A helical minibinder against the ribosomal silencing factor RsfS

The site on Desulfobotulus RsfS posed a mixed chemical problem. Aromatic and aliphatic side chains lay among aspartates and accessible backbone groups, so a binder had to cover greasy surface while giving the polar atoms partners. All the structures and binding outcomes described here came from prediction, and none was measured.

Target sequence: MYEDSEKSLIPFLEAACARKAENIVAMDLANLVSYADTFLVMSVNSTRQAKAVADHMRRKLKEVQIKPLGIDGVEEGQWVLMDYGDVVVHIFHEPVRSFYDLEGLWADAPRFAGELIATMAQKALESPDPEAEKEVFWEWEDDEAPEWEDEGEGDV

Starting binder, 67 residues: GRERREEFMEERREERGGKRTEEQERLAERLEKYLDRLIEKAKEQGKEEVVKNRIEFLQDILEDLKQ

The predicted pose of the binder on its target:
Amino acid sequence: MYEDSEKSLIPFLEAACARKAENIVAMDLANLVSYADTFLVMSVNSTRQAKAVADHMRRKLKEVQIKPLGIDGVEEGQWVLMDYGDVVVHIFHEPVRSFYDLEGLWADAPRFAGELIATMAQKALESPDPEAEKEVFWEWEDDEAPEWEDEGEGDV
Amino acid sequence: GRERREEFMEERREERGGKRTEEQERLAERLEKYLDRLIEKAKEQGKEEVVKNRIEFLQDILEDLKQ
């Protein structure tokens, strides 16, 4: 019974896929916490990509009048947290995702929207956004390993 | 940021109620242990300030679970 919850994710997913976020997982927290309904977790391969996903998502959601309660971690690009209230977006540089293992912490949360996510990711591959390189975003060229002791050199 | 989240949570609690389940209690216990380990590791590595905002994020969720 996720039809309304999946529809609410569409603008988030479109923005994430347009900037090639990977391994997107939607976790249903509605029956576990009062804090939020959904954690939307995704991976990027560089801090520059994390900034691109965050910037694009913020802009696209603003166009449809969805404003965040807060955004944190964009400058470092290791774990970007975009708090939209009922939906909280987590953009991880991949090694940092493995270190924190939020998916393990929330093991009891049902995963949902897998087919929608797969469909939208495929659609984005077939119709790349030509505006991606023209967007103003952080120009940090950074495959920089975080200082934490993650096997993948991720930061905490 | 956090002030706006608090305002959001006040309205959300009124609309959703606060009944707790065994799963919520187990999650709270797991989150407490997770936070203890994260804080201890951060102290050992001298990284308390680096992880401070993420510890606060998780602590806010834990406080919500304990209500």
């Amino acid at each position: 019974m996720y039809e309304d919850s999946e529809k609410s994710l569409i603008p988030f997913l479109e923005a994430a896929c347009a900037r090639k976020a990977e391994n997107i997982v939607a976790m249903d927290l509605a029956n576990l916490v009062s804090y939020a309904d959904t954690f939307l977790v995704m991976s990027v391969n560089s801090t520059r990509q994390a900034k691109a996903v965050a910037d694009h998502m913020r802009r696209k959601l603003k166009e449809v009048q969805i404003k965040p309660l807060g955004i944190d971690g964009v400058e470092e690009g290791q774990w970007v947290l975009m708090d939209y209230g009922d939906v909280v977006v987590h953009i991880f540089h991949e090694p940092v995702r493995s270190f924190y293992d939020l998916e393990g912490l929330w093991a009891d949360a049902p995963r949902f929207a897998g087919e929608l996510i797969a469909t939208m990711a495929q659609k984005a591959l077939e119709s790349p956004d030509p505006e991606a390189e023209k967007e103003v975003f952080w120009e940090w060229e950074d495959d920089e390993a975080p200082e934490w002791e993650d096997e993948g050199e991720g930061d905490v | 940021g956090r002030e706006r989240r608090e305002e959001f949570m006040e309205e959300r609690r009124e609309e959703r109620g606060g009944k707790r389940t065994e799963e919520q209690e187990r999650l709270a216990e797991r989150l407490e242990k997770y936070l203890d380990r994260l804080i201890e590791k951060a102290k050992e590595q001298g990284k308390e300030e680096v992880v401070k905002n993420r510890i606060e994020f998780l602590q806010d969720i834990l406080e919500d679970l304990k209500q």

The binder had three helices. Its first lay against the target's Ser34–Asp37 loop, Leu69 and Asp83–Asp86. Its second ran along the target's helical residues from Phe99 to Trp106, and its third reached across the strands bearing Phe39, Trp79 and Leu81. Each variant carried a single replacement in the binder and was compared with the parent, the best design up to that point.

Met9→Ile, in the first helix, probably impaired binding, by the prediction. Methionine had packed against both Ser34 and Tyr35 of the target, whereas isoleucine kept only Tyr35. A shorter side chain that branches close to the backbone presumably could not follow the loop as far.

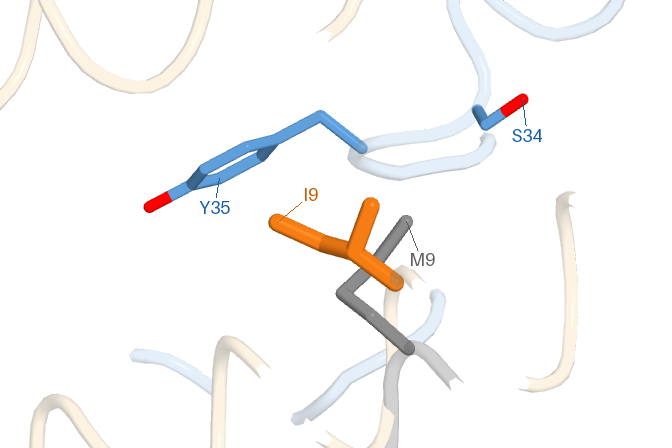
Met9→Ile beside target Ser34 and Tyr35, with the old side chain in gray, the new one in orange and target residues in blue. Only one of the repeated predictions is pictured each time, with dashes for its possible hydrogen bonds; the text follows the consensus of the predictions, so the two can differ.

Taken alone, Ile61→Leu in the third helix may well have bound much less tightly than the parent, as modelled. Isoleucine had sat against the target's Tyr35, Phe39 and Trp106, and leucine lost Phe39. The binder's Arg16 also lost its salt bridge to target Asp37. The two isomers are equally greasy, which suggested that this aromatic cluster was sensitive to where the side chain branched.

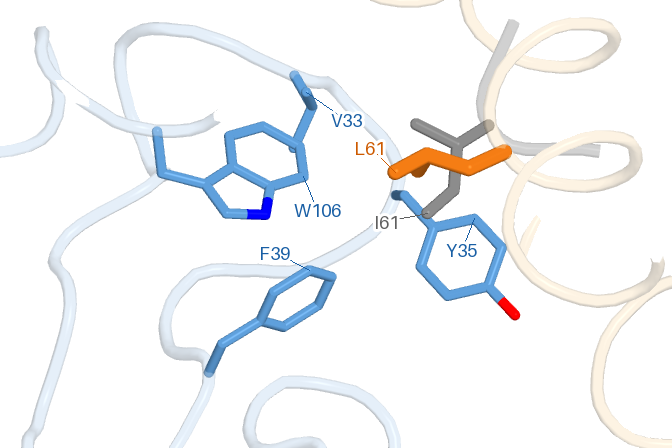
Ile61→Leu with target Val33, Tyr35, Phe39 and Trp106.

For the complex, Phe57→Asn was predicted to be a strongly affinity-reducing change. From the third helix, phenylalanine had covered the target's Tyr35, Phe39, Leu81 and His90. Asparagine left all of them and only grazed target Asp72. A small amide has little to offer such a patch, and the likely cost was the loss of buried nonpolar surface.

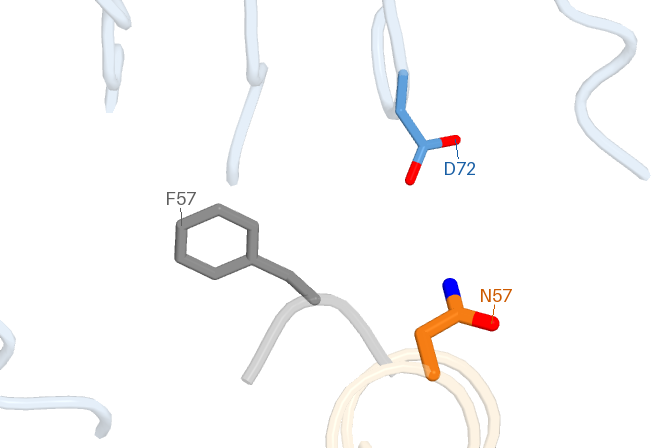
Phe57→Asn near target Asp72, with the old binder laid onto the new pose.

With Lys41→Phe in the second helix, computed affinity seemed about the same as the parent's. Both side chains packed on target Phe99. Lysine's methylenes can lie against a ring, so the new aromatic group may simply have replaced one adequate contact with another. Elsewhere, a hydrogen bond to target Asp72 appeared from the binder's Asn53 as one from Arg54 disappeared.

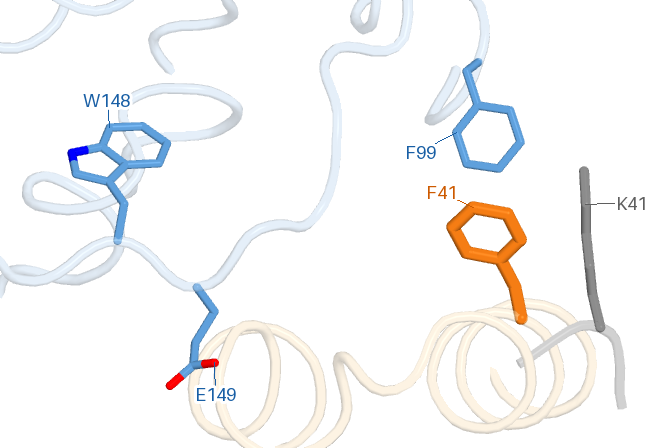
Lys41→Phe with target Phe99, Trp148 and Glu149.

Arg5→Ala probably weakened binding a great deal in the model. This first-helix arginine had formed a salt bridge with target Asp83, hydrogen-bonded to the backbone of Tyr35 and Gly85, and packed against both. Alanine made no lasting contact, and the binder's Gly1 and Phe8 also came away from target Leu69. The arginine appeared to anchor this end of the helix through its combination of reach, charge and hydrogen-bond donors.

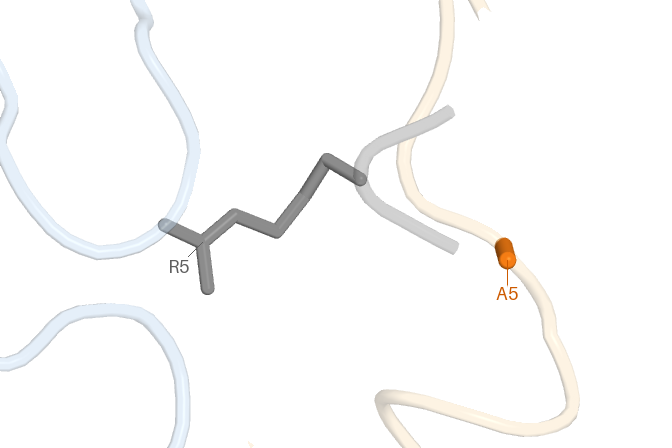
Arg5→Ala, with the old binder laid onto the new pose and no target residue close enough to be drawn.

On its own, Gln24→Met, early in the second helix, may well have given looser binding than the parent, going by the prediction. Methionine still packed on target Leu32 but could not reproduce glutamine's hydrogen bond to that residue's backbone. Since the side chains are similar in length, the missing amide was the simplest explanation.

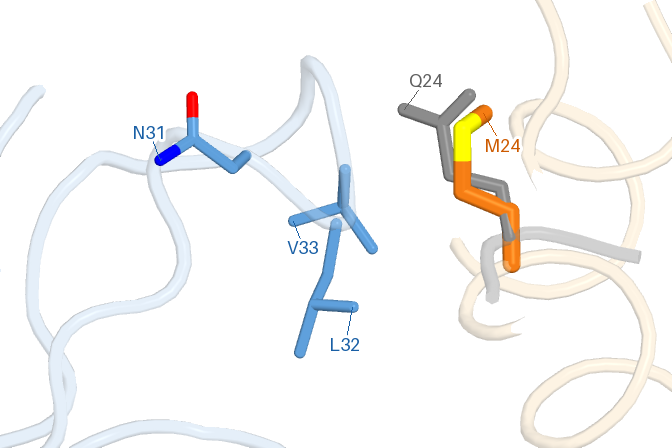
Gln24→Met beside target Asn31, Leu32 and Val33.

In the modelled complex, Phe8→Tyr in the first helix was an affinity-neutral change. The ring stayed on the target's Leu69 and Gly85, while its packing on Asp86 gave way to hydrogen bonds with that residue's side chain and backbone. Such bonds need not bring a net gain, because both partners must give up water to make them.

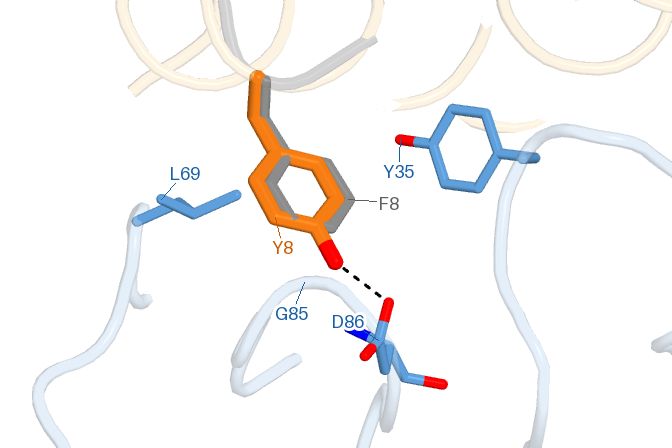
Phe8→Tyr with target Tyr35, Leu69, Gly85 and Asp86.

Predicted affinity appeared far lower than the parent's after Arg30→Val in the second helix. Arginine had paired with target Asp108 and hydrogen-bonded to the backbone of Leu105. The variant could not be placed reliably on the target, so its contacts were unknown. Valine has neither the charge nor the length for those interactions and is also a poorer helix former, any of which could have mattered.

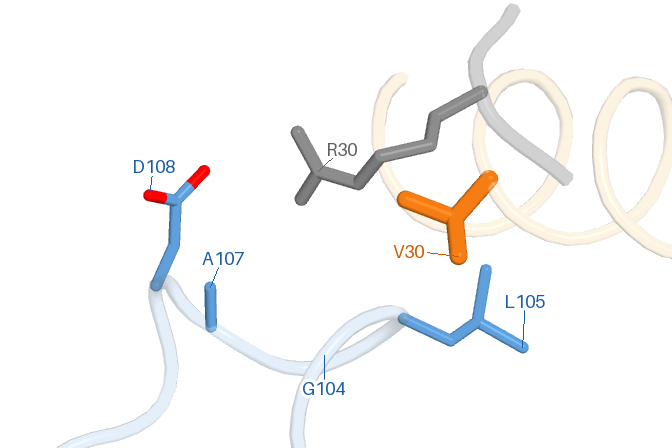
Arg30→Val near target Gly104, Leu105, Ala107 and Asp108, with the variant laid onto the earlier design's pose.

Lys47→Gln probably improved binding, according to the prediction, and this variant became the parent. Lysine, at the start of the third helix, had made no persistent contact, whereas glutamine hydrogen-bonded to target Tyr100. The binder's Tyr34 also gained packing on target Leu102, and its Arg12 and Arg16 made new polar contacts with target Tyr35 and Asp86, respectively. A neutral amide seemed to suit the edge of Tyr100, though the benefit may have been spread across the interface.

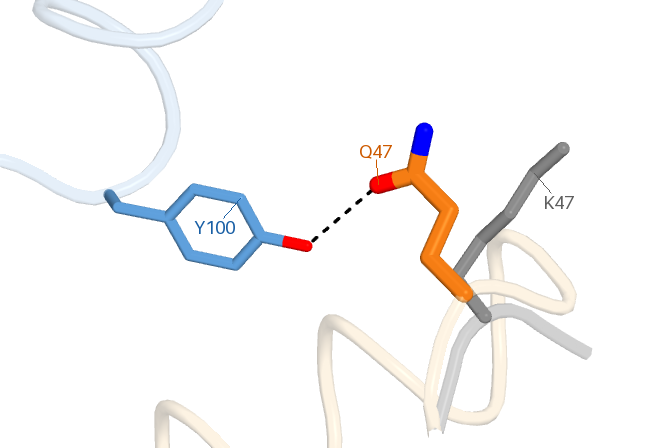
Lys47→Gln beside target Tyr100, with the old binder laid onto the new pose.

By itself, Leu31→Val in the second helix may well have bound as tightly as the new parent in the model. Leucine had packed on target Leu105, which the shorter valine scarcely reached, and the binder's Gln24 lost its hold on target Leu32. The contacts did not explain why these losses were tolerated, particularly given the earlier result at Gln24.

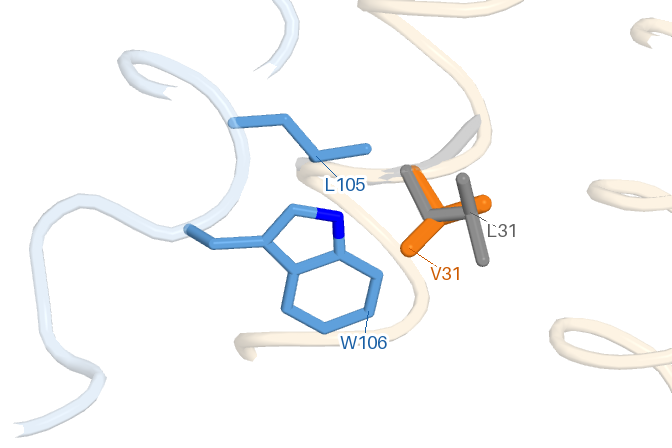
Leu31→Val with target Leu105 and Trp106.

Gly1→Pro, at the binder's amino terminus, was computed to be affinity-neutral for the complex. Glycine had made a backbone-to-backbone hydrogen bond with target Leu69, while proline only brushed that residue. The binder's Arg16 also lost its salt bridges to target Asp37 and Asp86. Both positions lay outside the helices, where contacts may have been too mobile to contribute much.

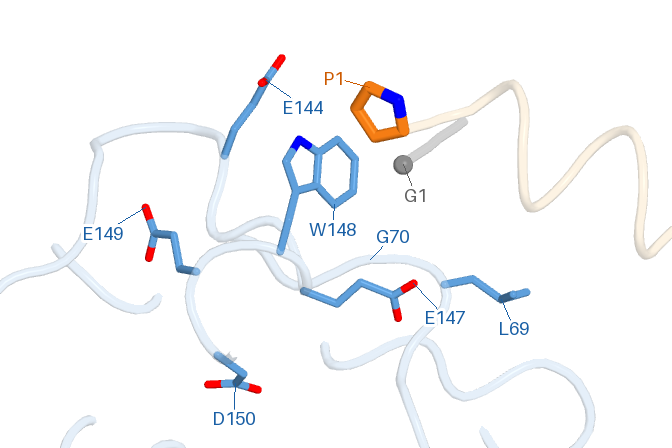
Gly1→Pro with target Leu69, Gly70, Glu144 and Glu147–Asp150.

When Phe8→Tyr was made in the parent carrying Gln47, modelled affinity again seemed unchanged. This time tyrosine made only marginal contact with target Asp86, in place of phenylalanine's packing on Leu69, Gly85 and Asp86. The same replacement had thus given different contacts with the same outcome, a reason to be wary of the hydrogen bonds seen earlier.

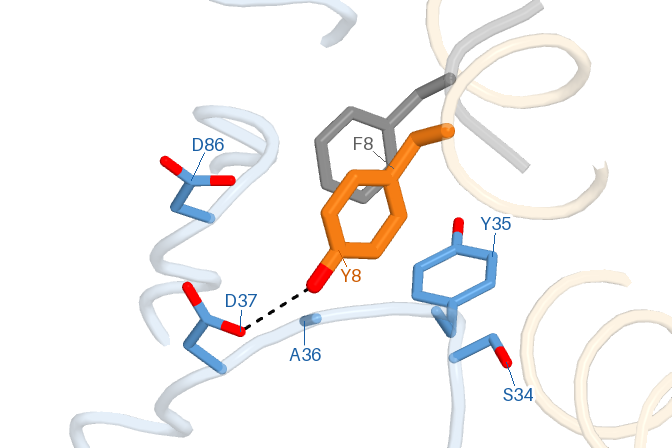
Phe8→Tyr with target Ser34–Asp37 and Asp86, the old binder laid onto the new pose.

Lys41→Glu was predicted to impair binding. In this parent, lysine packed on the target's Phe99 and Tyr100 and hydrogen-bonded to the Phe99 backbone. Glutamate kept only a glancing contact with Phe99, and the binder's Tyr34 slipped off target Leu102. Since phenylalanine had been tolerated here, positive charge seemed dispensable. More likely, a short, negatively charged side chain covered the rings poorly and was unwelcome on an acidic target.

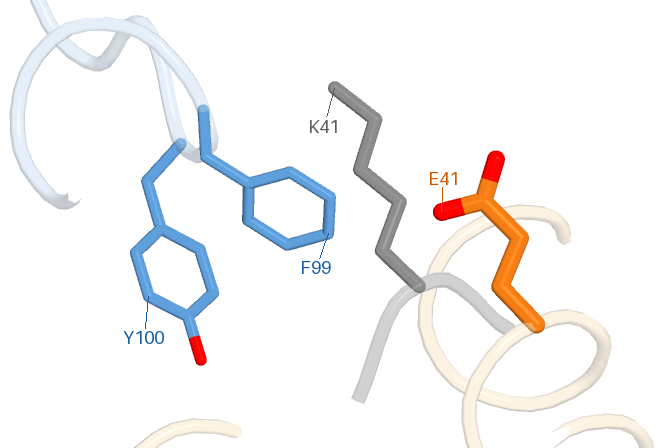
Lys41→Glu beside target Phe99 and Tyr100.

Taken alone, Tyr34→Ile in the second helix may well have bound far more weakly than the parent, as computed. Tyrosine had hydrogen-bonded to the backbone of target Tyr100 while packing on Leu102 and Leu105. Isoleucine retained only Leu105, and the binder's Arg12 lost backbone hydrogen bonds to target Tyr35 and Ala36. The position apparently needed a long ring with a polar tip, although this variant could not separate the value of the ring from that of the hydroxyl.

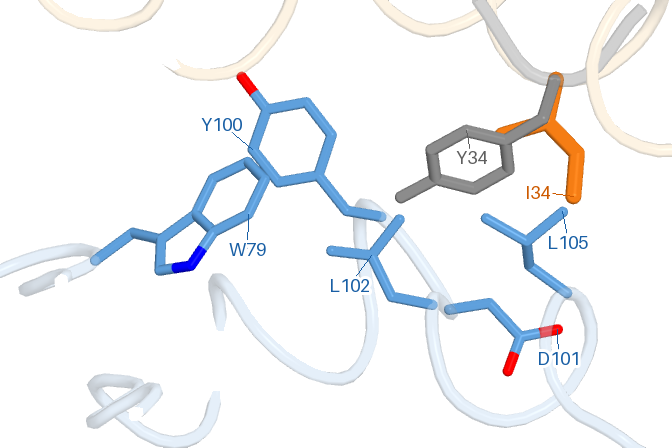
Tyr34→Ile with target Trp79, Tyr100, Asp101, Leu102 and Leu105.

For the complex, Phe57→Met was predicted to be affinity-enhancing, and it was carried forward with Gln47 as the new parent. Methionine kept the contacts with target Tyr35, Phe39 and Leu81 and took up His90 in place of Val88, which phenylalanine had touched in the outgoing parent. The binder's Ile61 gained target Val33, while Arg16 traded its salt bridges for packing on target Ser34. Read alongside the asparagine result, this suggested that the patch wanted nonpolar bulk, and that a flexible chain fitted it better than a rigid ring.

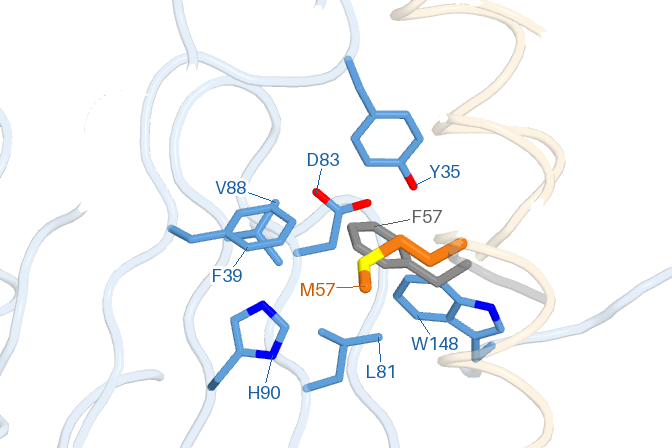
Phe57→Met with target Tyr35, Phe39, Leu81, Asp83, Val88, His90 and Trp148.

After Leu38→Phe in the second helix, predicted affinity seemed far below the parent's. Leucine had packed on target Tyr100 alone, and phenylalanine added Trp79, Leu102 and Leu105. However, the binder shifted on the target, and its Arg5 lost its backbone hydrogen bonds to target Tyr35 and Gly85. The larger ring probably acted as a wedge, gaining local contact at the expense of a distant anchor.

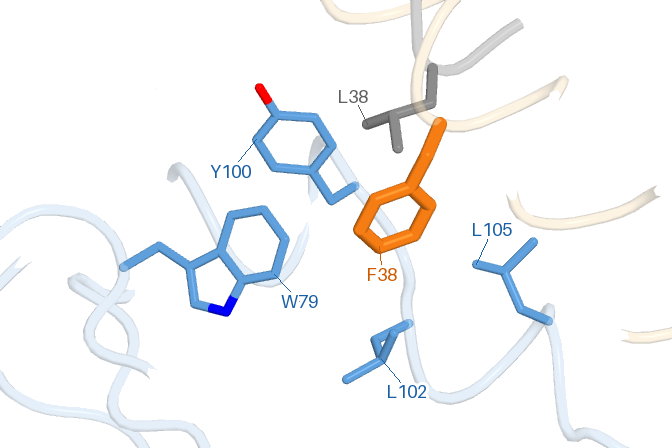
Leu38→Phe among target Trp79, Tyr100, Leu102 and Leu105.

Arg4→Glu, in the first helix, probably made no difference to modelled binding. Arginine had packed on the target's Leu69 and Pro146, and glutamate kept Leu69. Unlike its neighbour Arg5, this arginine had no salt bridge to lose, which may be why even a charge reversal was tolerated.

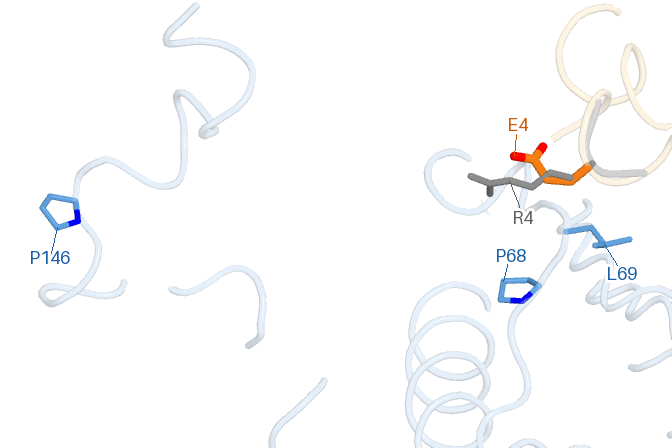
Arg4→Glu with target Pro68, Leu69 and Pro146.

On its own, Arg54→Gln in the third helix may well have matched the parent in predicted affinity. The salt bridge and other contacts with target Asp72 disappeared, as did the hydrogen bond to it from the binder's Asn53. Glutamine nevertheless kept the packing and backbone hydrogen bond at target Trp79 and added packing on Leu81. Either the new contact compensated, or the ion pair had been worth little.

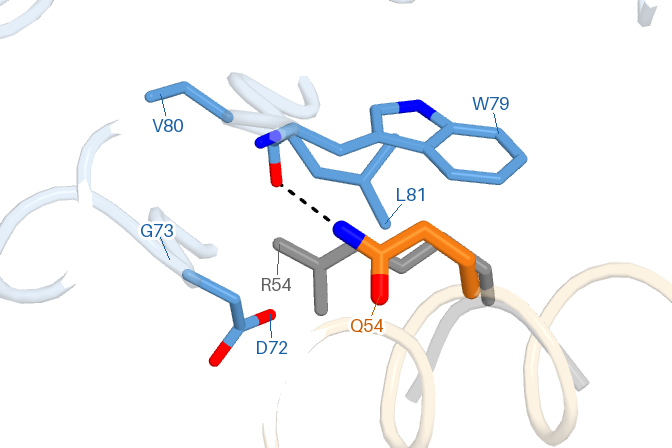
Arg54→Gln with target Asp72, Gly73, Trp79, Val80 and Leu81.

The best design overall carried Lys47→Gln and Phe57→Met. It was predicted to bind far better than the starting binder, and its interface was modelled with confidence.

Final binder: GRERREEFMEERREERGGKRTEEQERLAERLEKYLDRLIEKAKEQGQEEVVKNRIEMLQDILEDLKQ

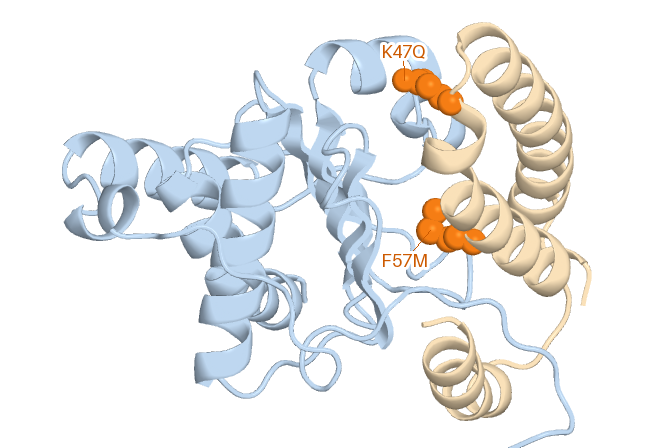
The whole final complex, with the target in pale blue, the binder in pale orange and the side chains that differ from the start as orange spheres.

The predictions favored a binder that covered the target's nonpolar patch around Tyr35, Phe39 and Leu81 with carefully shaped side chains: methionine at binder position 57, ahead of phenylalanine and far ahead of asparagine, and isoleucine over leucine at 61. Along the target's Phe99–Leu105 face they favored tyrosine at binder position 34, leucine at 38, lysine or phenylalanine at 41, and glutamine at 47. Arginines at 5 and 30 appeared to serve as anchors, pairing with target Asp83 and Asp108. Methionine at 9 and glutamine at 24 were preferred against the target's Leu32–Tyr35 loop.

Binder positions 1, 4, 8, 31 and 54 tolerated the replacements tried, so not every visible hydrogen bond or salt bridge seemed to matter. What the predictions argued against was shortening the anchoring arginines or Tyr34, putting a small polar group at 57 or an acid at 41, and adding bulk at 38, where extra contact came with a displaced binder.